The target is the peptidase M14 domain-containing protein from Soboliphyme baturini.

Target sequence: MNRNFPCRFPQFCGGPLQPEVDAVIRWSRSVPFVLSANFHGGSTVANYPFDDTSTGIAQLQPTPDDALFRKLAHTYARAHKDMWISGYRCDVYPNGDMFYNGIVNGASWYTLSGGLQDWSYLNTNDFHLTIEMNCFKYPYASMLHRYWNEHKYSLLLFLDQVKI

Starting minibinder sequence: MLNIIAQAYKPRGRPARVVLVGSTDDPGERAFLRTIADDLAEALPDADFEVDIALLDDDDDDDR

Predicted structure:
Amino acid sequence: MNRNFPCRFPQFCGGPLQPEVDAVIRWSRSVPFVLSANFHGGSTVANYPFDDTSTGIAQLQPTPDDALFRKLAHTYARAHKDMWISGYRCDVYPNGDMFYNGIVNGASWYTLSGGLQDWSYLNTNDFHLTIEMNCFKYPYASMLHRYWNEHKYSLLLFLDQVKI
Amino acid sequence: MLNIIAQAYKPRGRPARVVLVGSTDDPGERAFLRTIADDLAEALPDADFEVDIALLDDDDDDDR
Repeated sequence: MNRNFPCRFPQFCGGPLQPEVDAVIRWSRSVPFVLSANFHGGSTVANYPFDDTSTGIAQLQPTPDDALFRKLAHTYARAHKDMWISGYRCDVYPNGDMFYNGIVNGASWYTLSGGLQDWSYLNTNDFHLTIEMNCFKYPYASMLHRYWNEHKYSLLLFLDQVKI
Repeated sequence: MLNIIAQAYKPRGRPARVVLVGSTDDPGERAFLRTIADDLAEALPDADFEVDIALLDDDDDDDR
């Protein structure tokens, strides 16, 4: 959970940096990355910024580069075996999330302030997505190779966009 | 506790660089990162890409 990053609305984020967040900030400033994906569990979707709203109420919040983020997220989602399929995801939880074409604007899904992908957009030239790999938040170690095999092609096509 | 991050950039006149970022805290996660890096290096031609691992270890005493 990376809710500690500086963000657009200081009333919803801030405070003393956690050591792991500080390390990521120092790392991110030391290398001029232009594409990033961080990986989480709990759903199946490619999530793009922004994650927060000025009010804390979930609402679509496009960046000025929304068309590029949608293209990047689609590139990832379409290469996955089933992420791109519209509909409810994750039957493990009674109220599964509803996504269209396997992508979502973070703030339209639920608000999150102080996240890494928003910080990256605001403070670097890095276009950073958050990938929800699978419906289990804490998968067994034996399942990680299966998820990697399912996501490998998506990641390859996403990273290849750096050549543009 | 860092999640895995895959990051890329393209230096001028050099292959694109891909870095897989993770934590030093879990040997199983480090082994998995090596597997991912090897798969990416095999799939991404050396002429176009270089693949590396970075481990961020901010709770250890490495500022000496």

Every structure and every effect on binding described here was predicted by a model, and none was measured.

## Design 1: The two ends and the helix

We began with M1G/I36A/D58A. In the starting binder, our first reference, M1 had no steady partner, I36 in the helix lay against target W148, and D58 in a loop touched target P19.

Predicted affinity was essentially unchanged, and the reference stayed. Both alanines kept the old partners, and G1 remained free. Apparently neither position 36 nor 58 needed its full side chain.

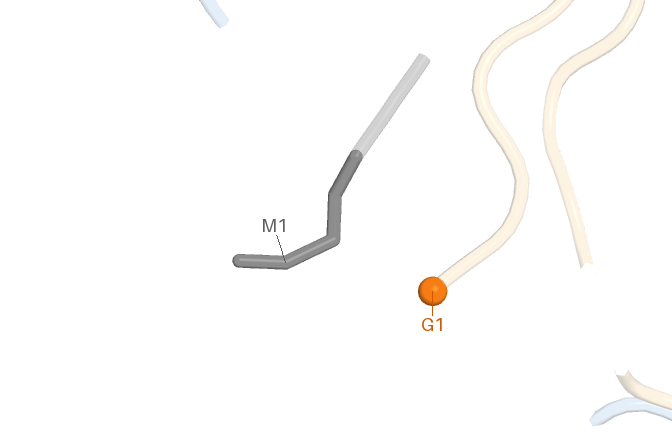
M1G is shown with the old binder laid onto the new pose and no target residue near enough to draw; close-ups use gray for old side chains, orange for new ones and blue for the target. Here and below, any dashes link polar atoms that lie close in one sampled model; some don't hold up in repeat predictions, and the text doesn't count them.

## Design 2: The first strand and the helix

Next came Q7L/Y9W/F32I. On the binder's first strand, Q7 hydrogen-bonded to target W27 and S36, and Y9 rested on target V31, P32 and F33. In the helix, F32 covered target L144, H145 and W148.

This design ranked worse and was dropped. W9 kept the tyrosine's partners, but L7 could not form side-chain hydrogen bonds, and I32 fell short of W148. Either loss could have been responsible.

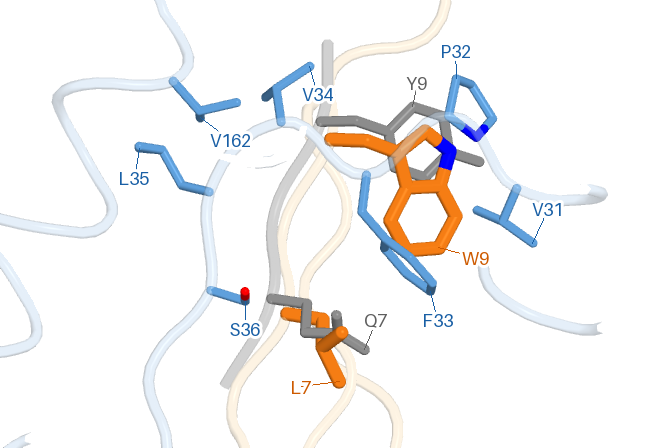
Y9W and Q7L are shown with the target stretch V31 to S36 and V162.

## Design 3: Positions 4, 28 and 46

In I4M/G28E/D46P, only one change involved a contact residue. Binder I4 paired its backbone with target F39 and also packed against it, while G28 in the helix and D46 in a loop had no regular partners.

Predicted affinity increased, and this became the reference. M4 preserved both interactions, E28 grazed target A141, and P46 stayed clear of the target. The contacts hardly explain the gain. Glutamate may have steadied the helix, or proline the loop.

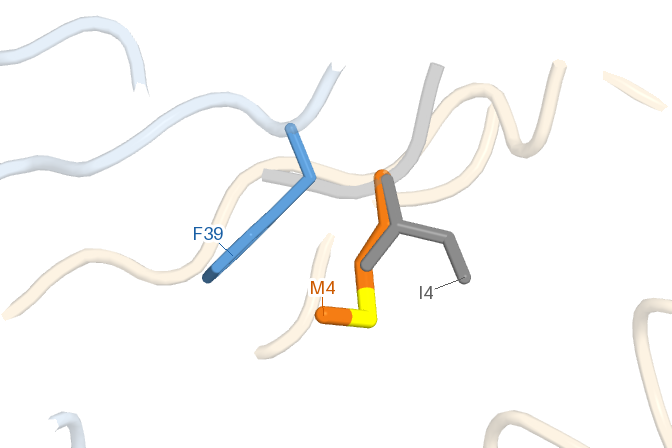
I4M is shown beside target F39.

## Design 4: Leucines and a histidine

We then tried M1L/V18H/F32L. Binder M1 now touched target P139, V18 on the second strand met target L159, and F32 lay across target L144, H145 and W148.

By the model, this design was far less likely to bind, and we kept the reference. The pose shifted. L1 added target H40, H18 set a polar ring against L159, and L32 missed W148. Losing the aromatic contact was again a plausible cost, though the histidine may have contributed.

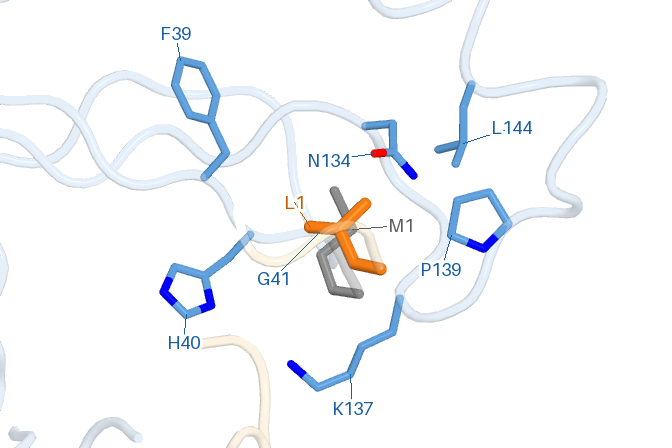
M1L is shown among target residues including F39, H40, K137 and P139.

## Design 5: Positions 4, 43 and 48

M4I/A43K/D48H restored the original isoleucine where the binder paired with target F39. It also replaced helix residue A43, which touched target L156, and loop residue D48, which formed a salt bridge with target K163.

The combination was predicted to be tolerated, leaving the reference in place. I4 and K43 kept the existing contacts, while H48 only brushed K163. The salt bridge seemed dispensable, and methionine at position 4 looked an unlikely source of the earlier gain.

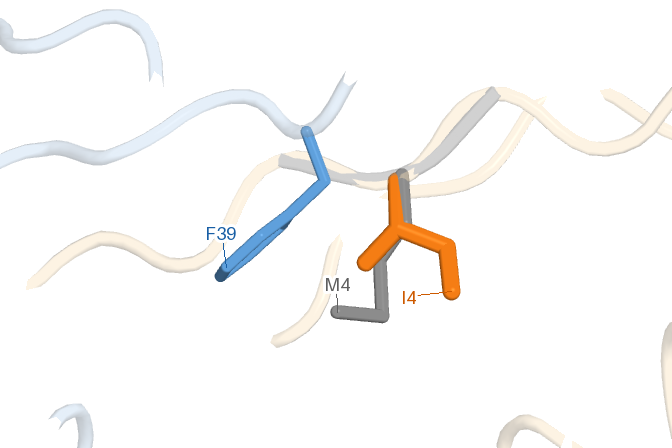
M4I is shown next to target F39.

## Design 6: Two acids and an isoleucine

The changes here were M1D/Q7I/A43E. Binder M1 had touched target P139, Q7 had hydrogen-bonded to target W27 and S36, and A43 had rested on target L156.

Predicted affinity decreased sharply, so none was kept. D1 gained a backbone hydrogen bond to target H40 and a salt bridge with target K137, and E43 still met L156. I7 packed against target F33 and S36 but lost the hydrogen bonds. That echoed design 2, suggesting that packing could not replace glutamine's amide, although the acids were not tested separately.

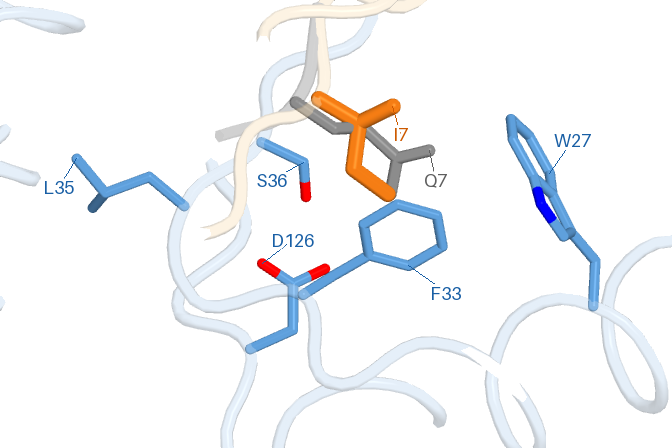
Q7I is shown with target W27, F33, L35, S36 and D126.

## Design 7: Positions 18, 28 and 54

V18L/E28K/A54S followed. Binder V18 sat against target L159, E28 grazed target A141, and A54 on the third strand lay on target W27.

The set was computed to be unfavorable and was discarded. L18 and S54 kept their partners, while K28 had none. With so little difference in contacts, the cause was unclear. Leucine may have suited the strand less than valine, or serine's hydroxyl may have suited the tryptophan ring poorly.

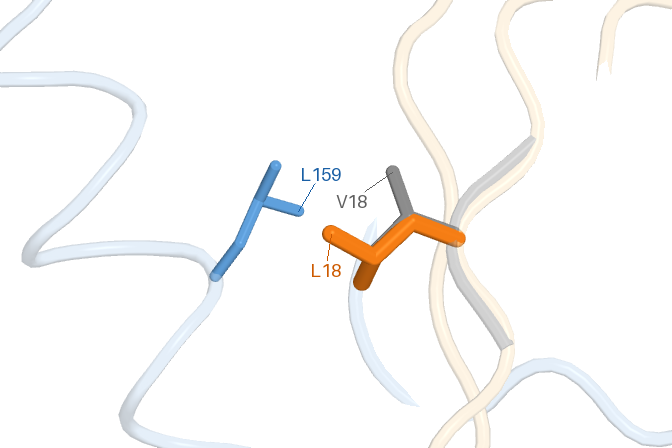
V18L is shown against target L159.

## Design 8: A strand and a loop

This design carried I5M/A47R. Binder I5, on the first strand, touched target L116, while loop residue A47 had no lasting contact.

It ranked level with the reference, which we retained. M5 leaned on target N38 instead, and R47 found no partner. Position 5 seemed able to take either hydrophobic side chain.

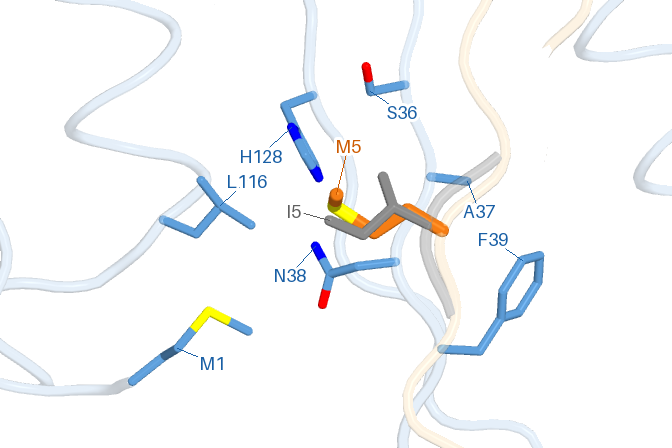
I5M is shown with target residues including S36, N38, L116 and H128.

## Design 9: Along the helix

With I36A/A43L, one helix side chain shrank and another grew. Binder I36 had packed against target W148, and A43 against target L156.

Predicted affinity held steady, and so did the reference. A36 still reached W148, and L43 added target Y153, but binder L40 lost target L155 and L156. The gains and losses may have cancelled.

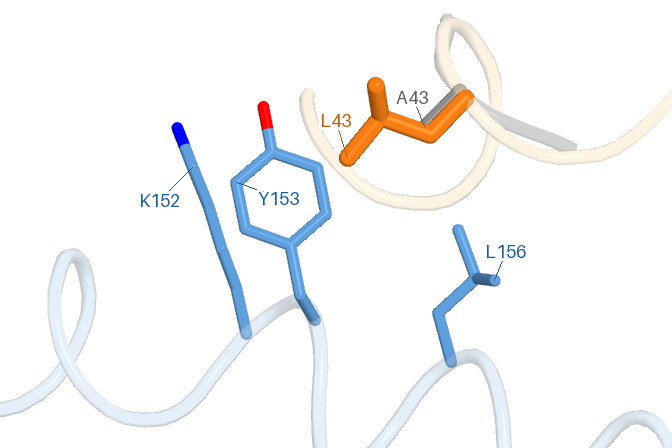
A43L is shown near target K152, Y153 and L156.

## Design 10: Positions 8 and 48

Next was A8L/D48G. Binder A8 paired its backbone with target V34 and L35 and touched target V162, while D48 formed the salt bridge to target K163.

These changes were predicted to be damaging and were not kept. L8 retained the pairing and also reached target L159, but binder L40 and A54 lost target L156 and W27, respectively. G48 only skimmed K163. Since design 5 had tolerated losing that bridge, crowding by leucine or a looser glycine loop seemed the likelier explanation.

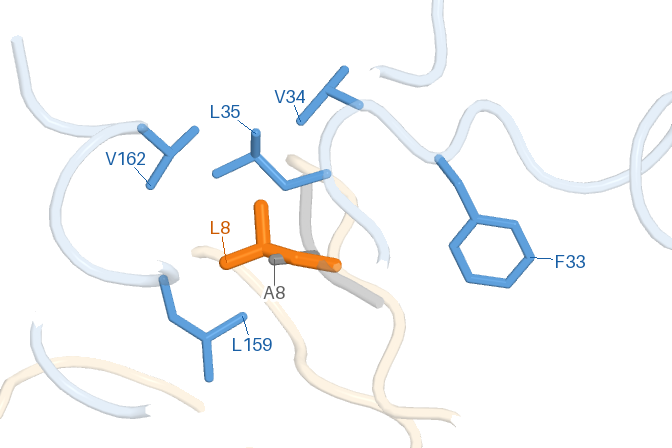
A8L is shown with target F33, V34, L35, L159 and V162.

## Design 11: Two aromatic residues

Y9L/F32R replaced two binder rings. Y9 had covered target V31, P32 and F33, and F32 had covered target L144, H145 and W148.

The design ranked far worse than the reference and was set aside. L9 kept the same neighbors, whereas R32 touched target A141 and L144, abandoning H145 and W148. A charged, flexible chain was probably a poor match for this largely nonpolar patch, and leucine may also have covered less than tyrosine.

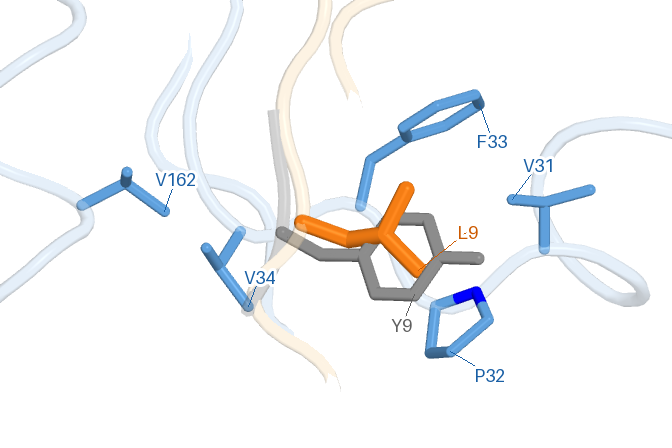
Y9L is shown beside target V31, P32, F33, V34 and V162.

## Design 12: Around two tryptophans

We moved to I36L/D39N/L56K. Binder I36 and D39 both touched target W148, with D39 also hydrogen-bonding to it and contacting target K152. On the third strand, L56 lay against target A23, V24 and W27.

By the model, binding was about as likely as before, and the reference stood. L36 stayed on W148, but N39 lost steady contact and K56 merely grazed A23. The old contacts at positions 39 and 56 apparently contributed little, or small gains elsewhere offset them.

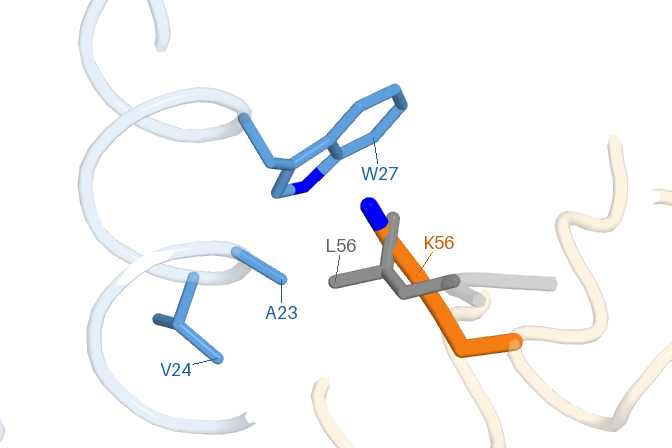
L56K is shown with target A23, V24 and W27.

## Design 13: Positions 1 and 58

M1N/D58A altered residues near both ends of the binder. M1 had rested on target P139, and D58 had only brushed target P19 and E20.

The pair was computed to be favorable and became the new reference. N1 lightly touched target H40 and Y138, while A58 had no steady partner. Removing an acid near E20 might have eased repulsion, but D58A had brought no gain in the company of design 1's other changes. The contacts left the explanation open.

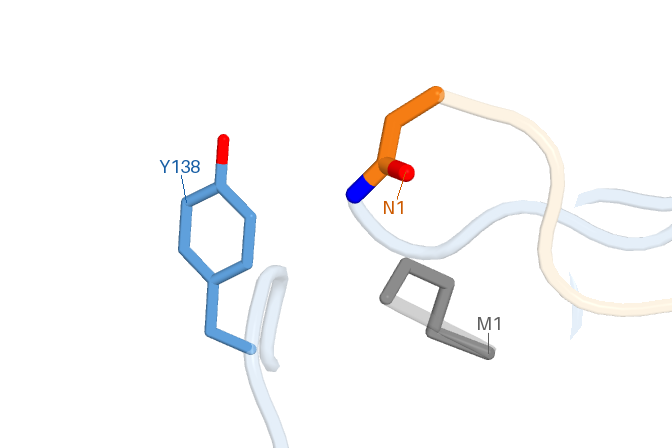
M1N is shown near target Y138, with the old binder laid onto the new pose.

## Design 14: Prolines in the loops

In N3P/M4I/P45A, the binder's loop residues N3 and P45 had no regular target partners, while M4 paired with and packed against target F39.

Predicted affinity barely moved, so design 13 remained the reference. P3 touched target M1, N38 and H40, and A45 stayed free. I4 kept the backbone pairing but lost the packing, and binder D48 lost its salt bridge. At position 4, the backbone seemed to matter more than the side chain.

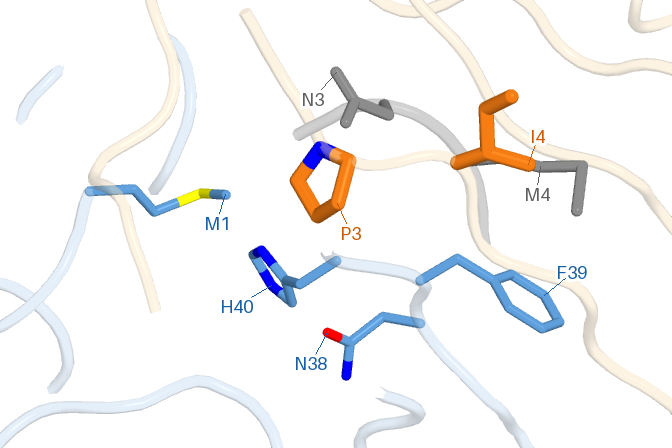
M4I and N3P are shown with target M1, N38, F39 and H40.

## Design 15: Larger side chains

N3R/I36Y/A54V enlarged three binder residues. N3 had been free, I36 had touched target W148, and A54 had touched target W27.

This design ranked worse and was not carried forward. R3 hydrogen-bonded to target H40 and Y36 to the backbone of W148, but the pose shifted. V54 left W27, and binder D39 lost W148 and target K152. Because alanine and leucine had been tolerated at position 36, tyrosine may simply have been too bulky, though valine at 54 could also have hurt.

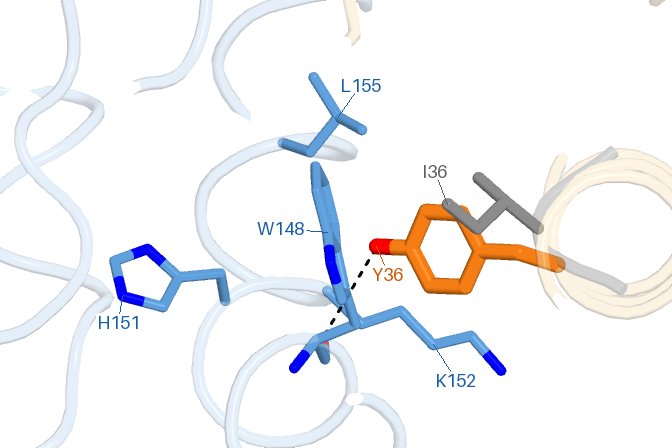
I36Y is shown with target W148, H151, K152 and L155.

## Design 16: Positions 7 and 32

We returned to these binder positions with Q7H/F32N. Q7 had hydrogen-bonded to target W27 and S36, and F32 had spanned target L144, H145 and W148.

Predicted affinity decreased, and the reference was unchanged. H7 kept the bond to S36 but only packed against W27, while N32 scarcely reached L144. As with the earlier replacements, the hydrogen bond to W27 and the ring contact with W148 disappeared, and either could account for the drop.

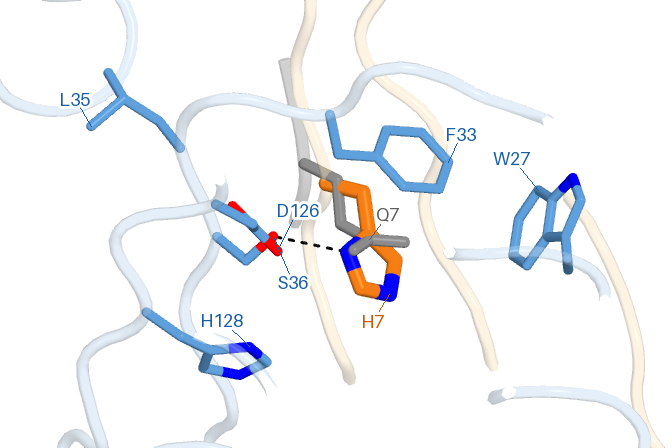
Q7H is shown with target residues including W27, F33 and S36.

## Design 17: Positions 19, 29 and 47

V19I/E29K/A47R came next. Binder V19, on the second strand, lay against target W27 and F33, while E29 in the helix and A47 in a loop had no steady partners.

The combination was predicted to be advantageous and became the reference. I19 kept both aromatic neighbors, K29 and R47 stayed free, and binder L2 gained target F39 and L144. Isoleucine may have filled the space by the rings better. A47R had shown no benefit in design 8, but no single change was isolated.

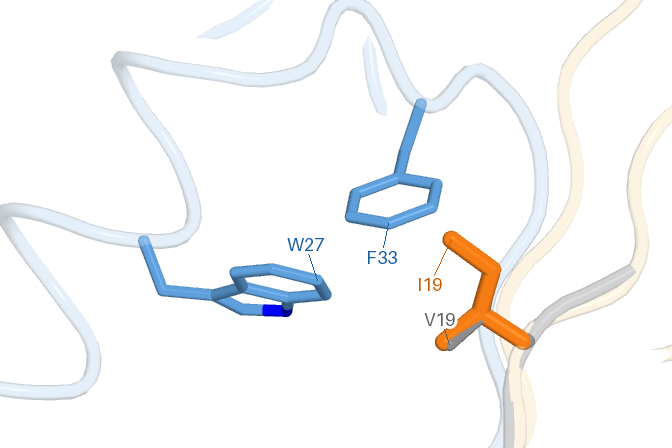
V19I is shown against target W27 and F33.

## What the predictions favored

Design 17 was the best overall and ranked far better than the start, with a confidently predicted interface. It carried M1N/I4M/V19I/G28E/E29K/D46P/A47R/D58A.

Final sequence: NLNMIAQAYKPRGRPARVILVGSTDDPEKRAFLRTIADDLAEALPPRDFEVDIALLDADDDDDR

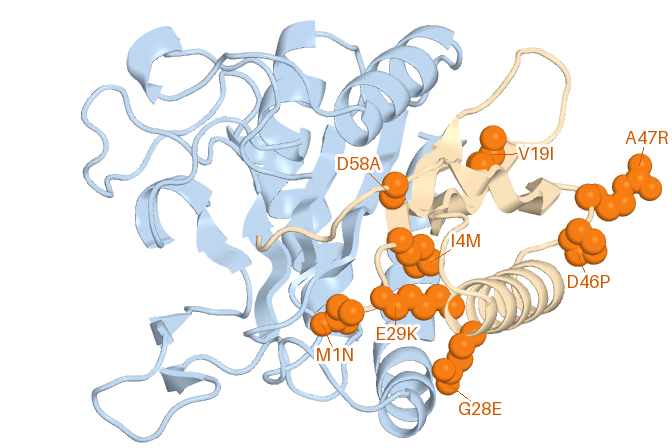
The final complex is shown with the target in pale blue, the binder in pale orange, and side chains that differ from the start as orange spheres.

The predictions favored a binder strand whose residues 4, 6 and 8 paired through the backbone with target F39, A37, L35 and V34. Along it, they favored glutamine at 7 for hydrogen bonds to target W27 and S36, a small alanine at 8, and tyrosine at 9 over target V31 to F33. Branched hydrophobic residues suited the next strand, with V18 on target L159 and I19 on target W27 and F33.

In the binder's helix, the model preferred phenylalanine at 32 across target L144, H145 and W148, with L40 against target W148, L155, L156 and L159. Position 36 accepted small or medium aliphatic side chains, and position 43 accepted alanine, lysine or leucine. The final binder's tail also formed salt bridges, D63 with target K137 and R64 with target D51, though these were never tested.

Every design that replaced binder Q7, Y9, V18, F32 or A54 ranked worse, as did those with leucine at 8 or tyrosine at 36, always alongside other changes. The predictions therefore argued against disturbing the strand's hydrogen bonds, uncovering the target's aromatic patches, or adding bulk where the fit already appeared close.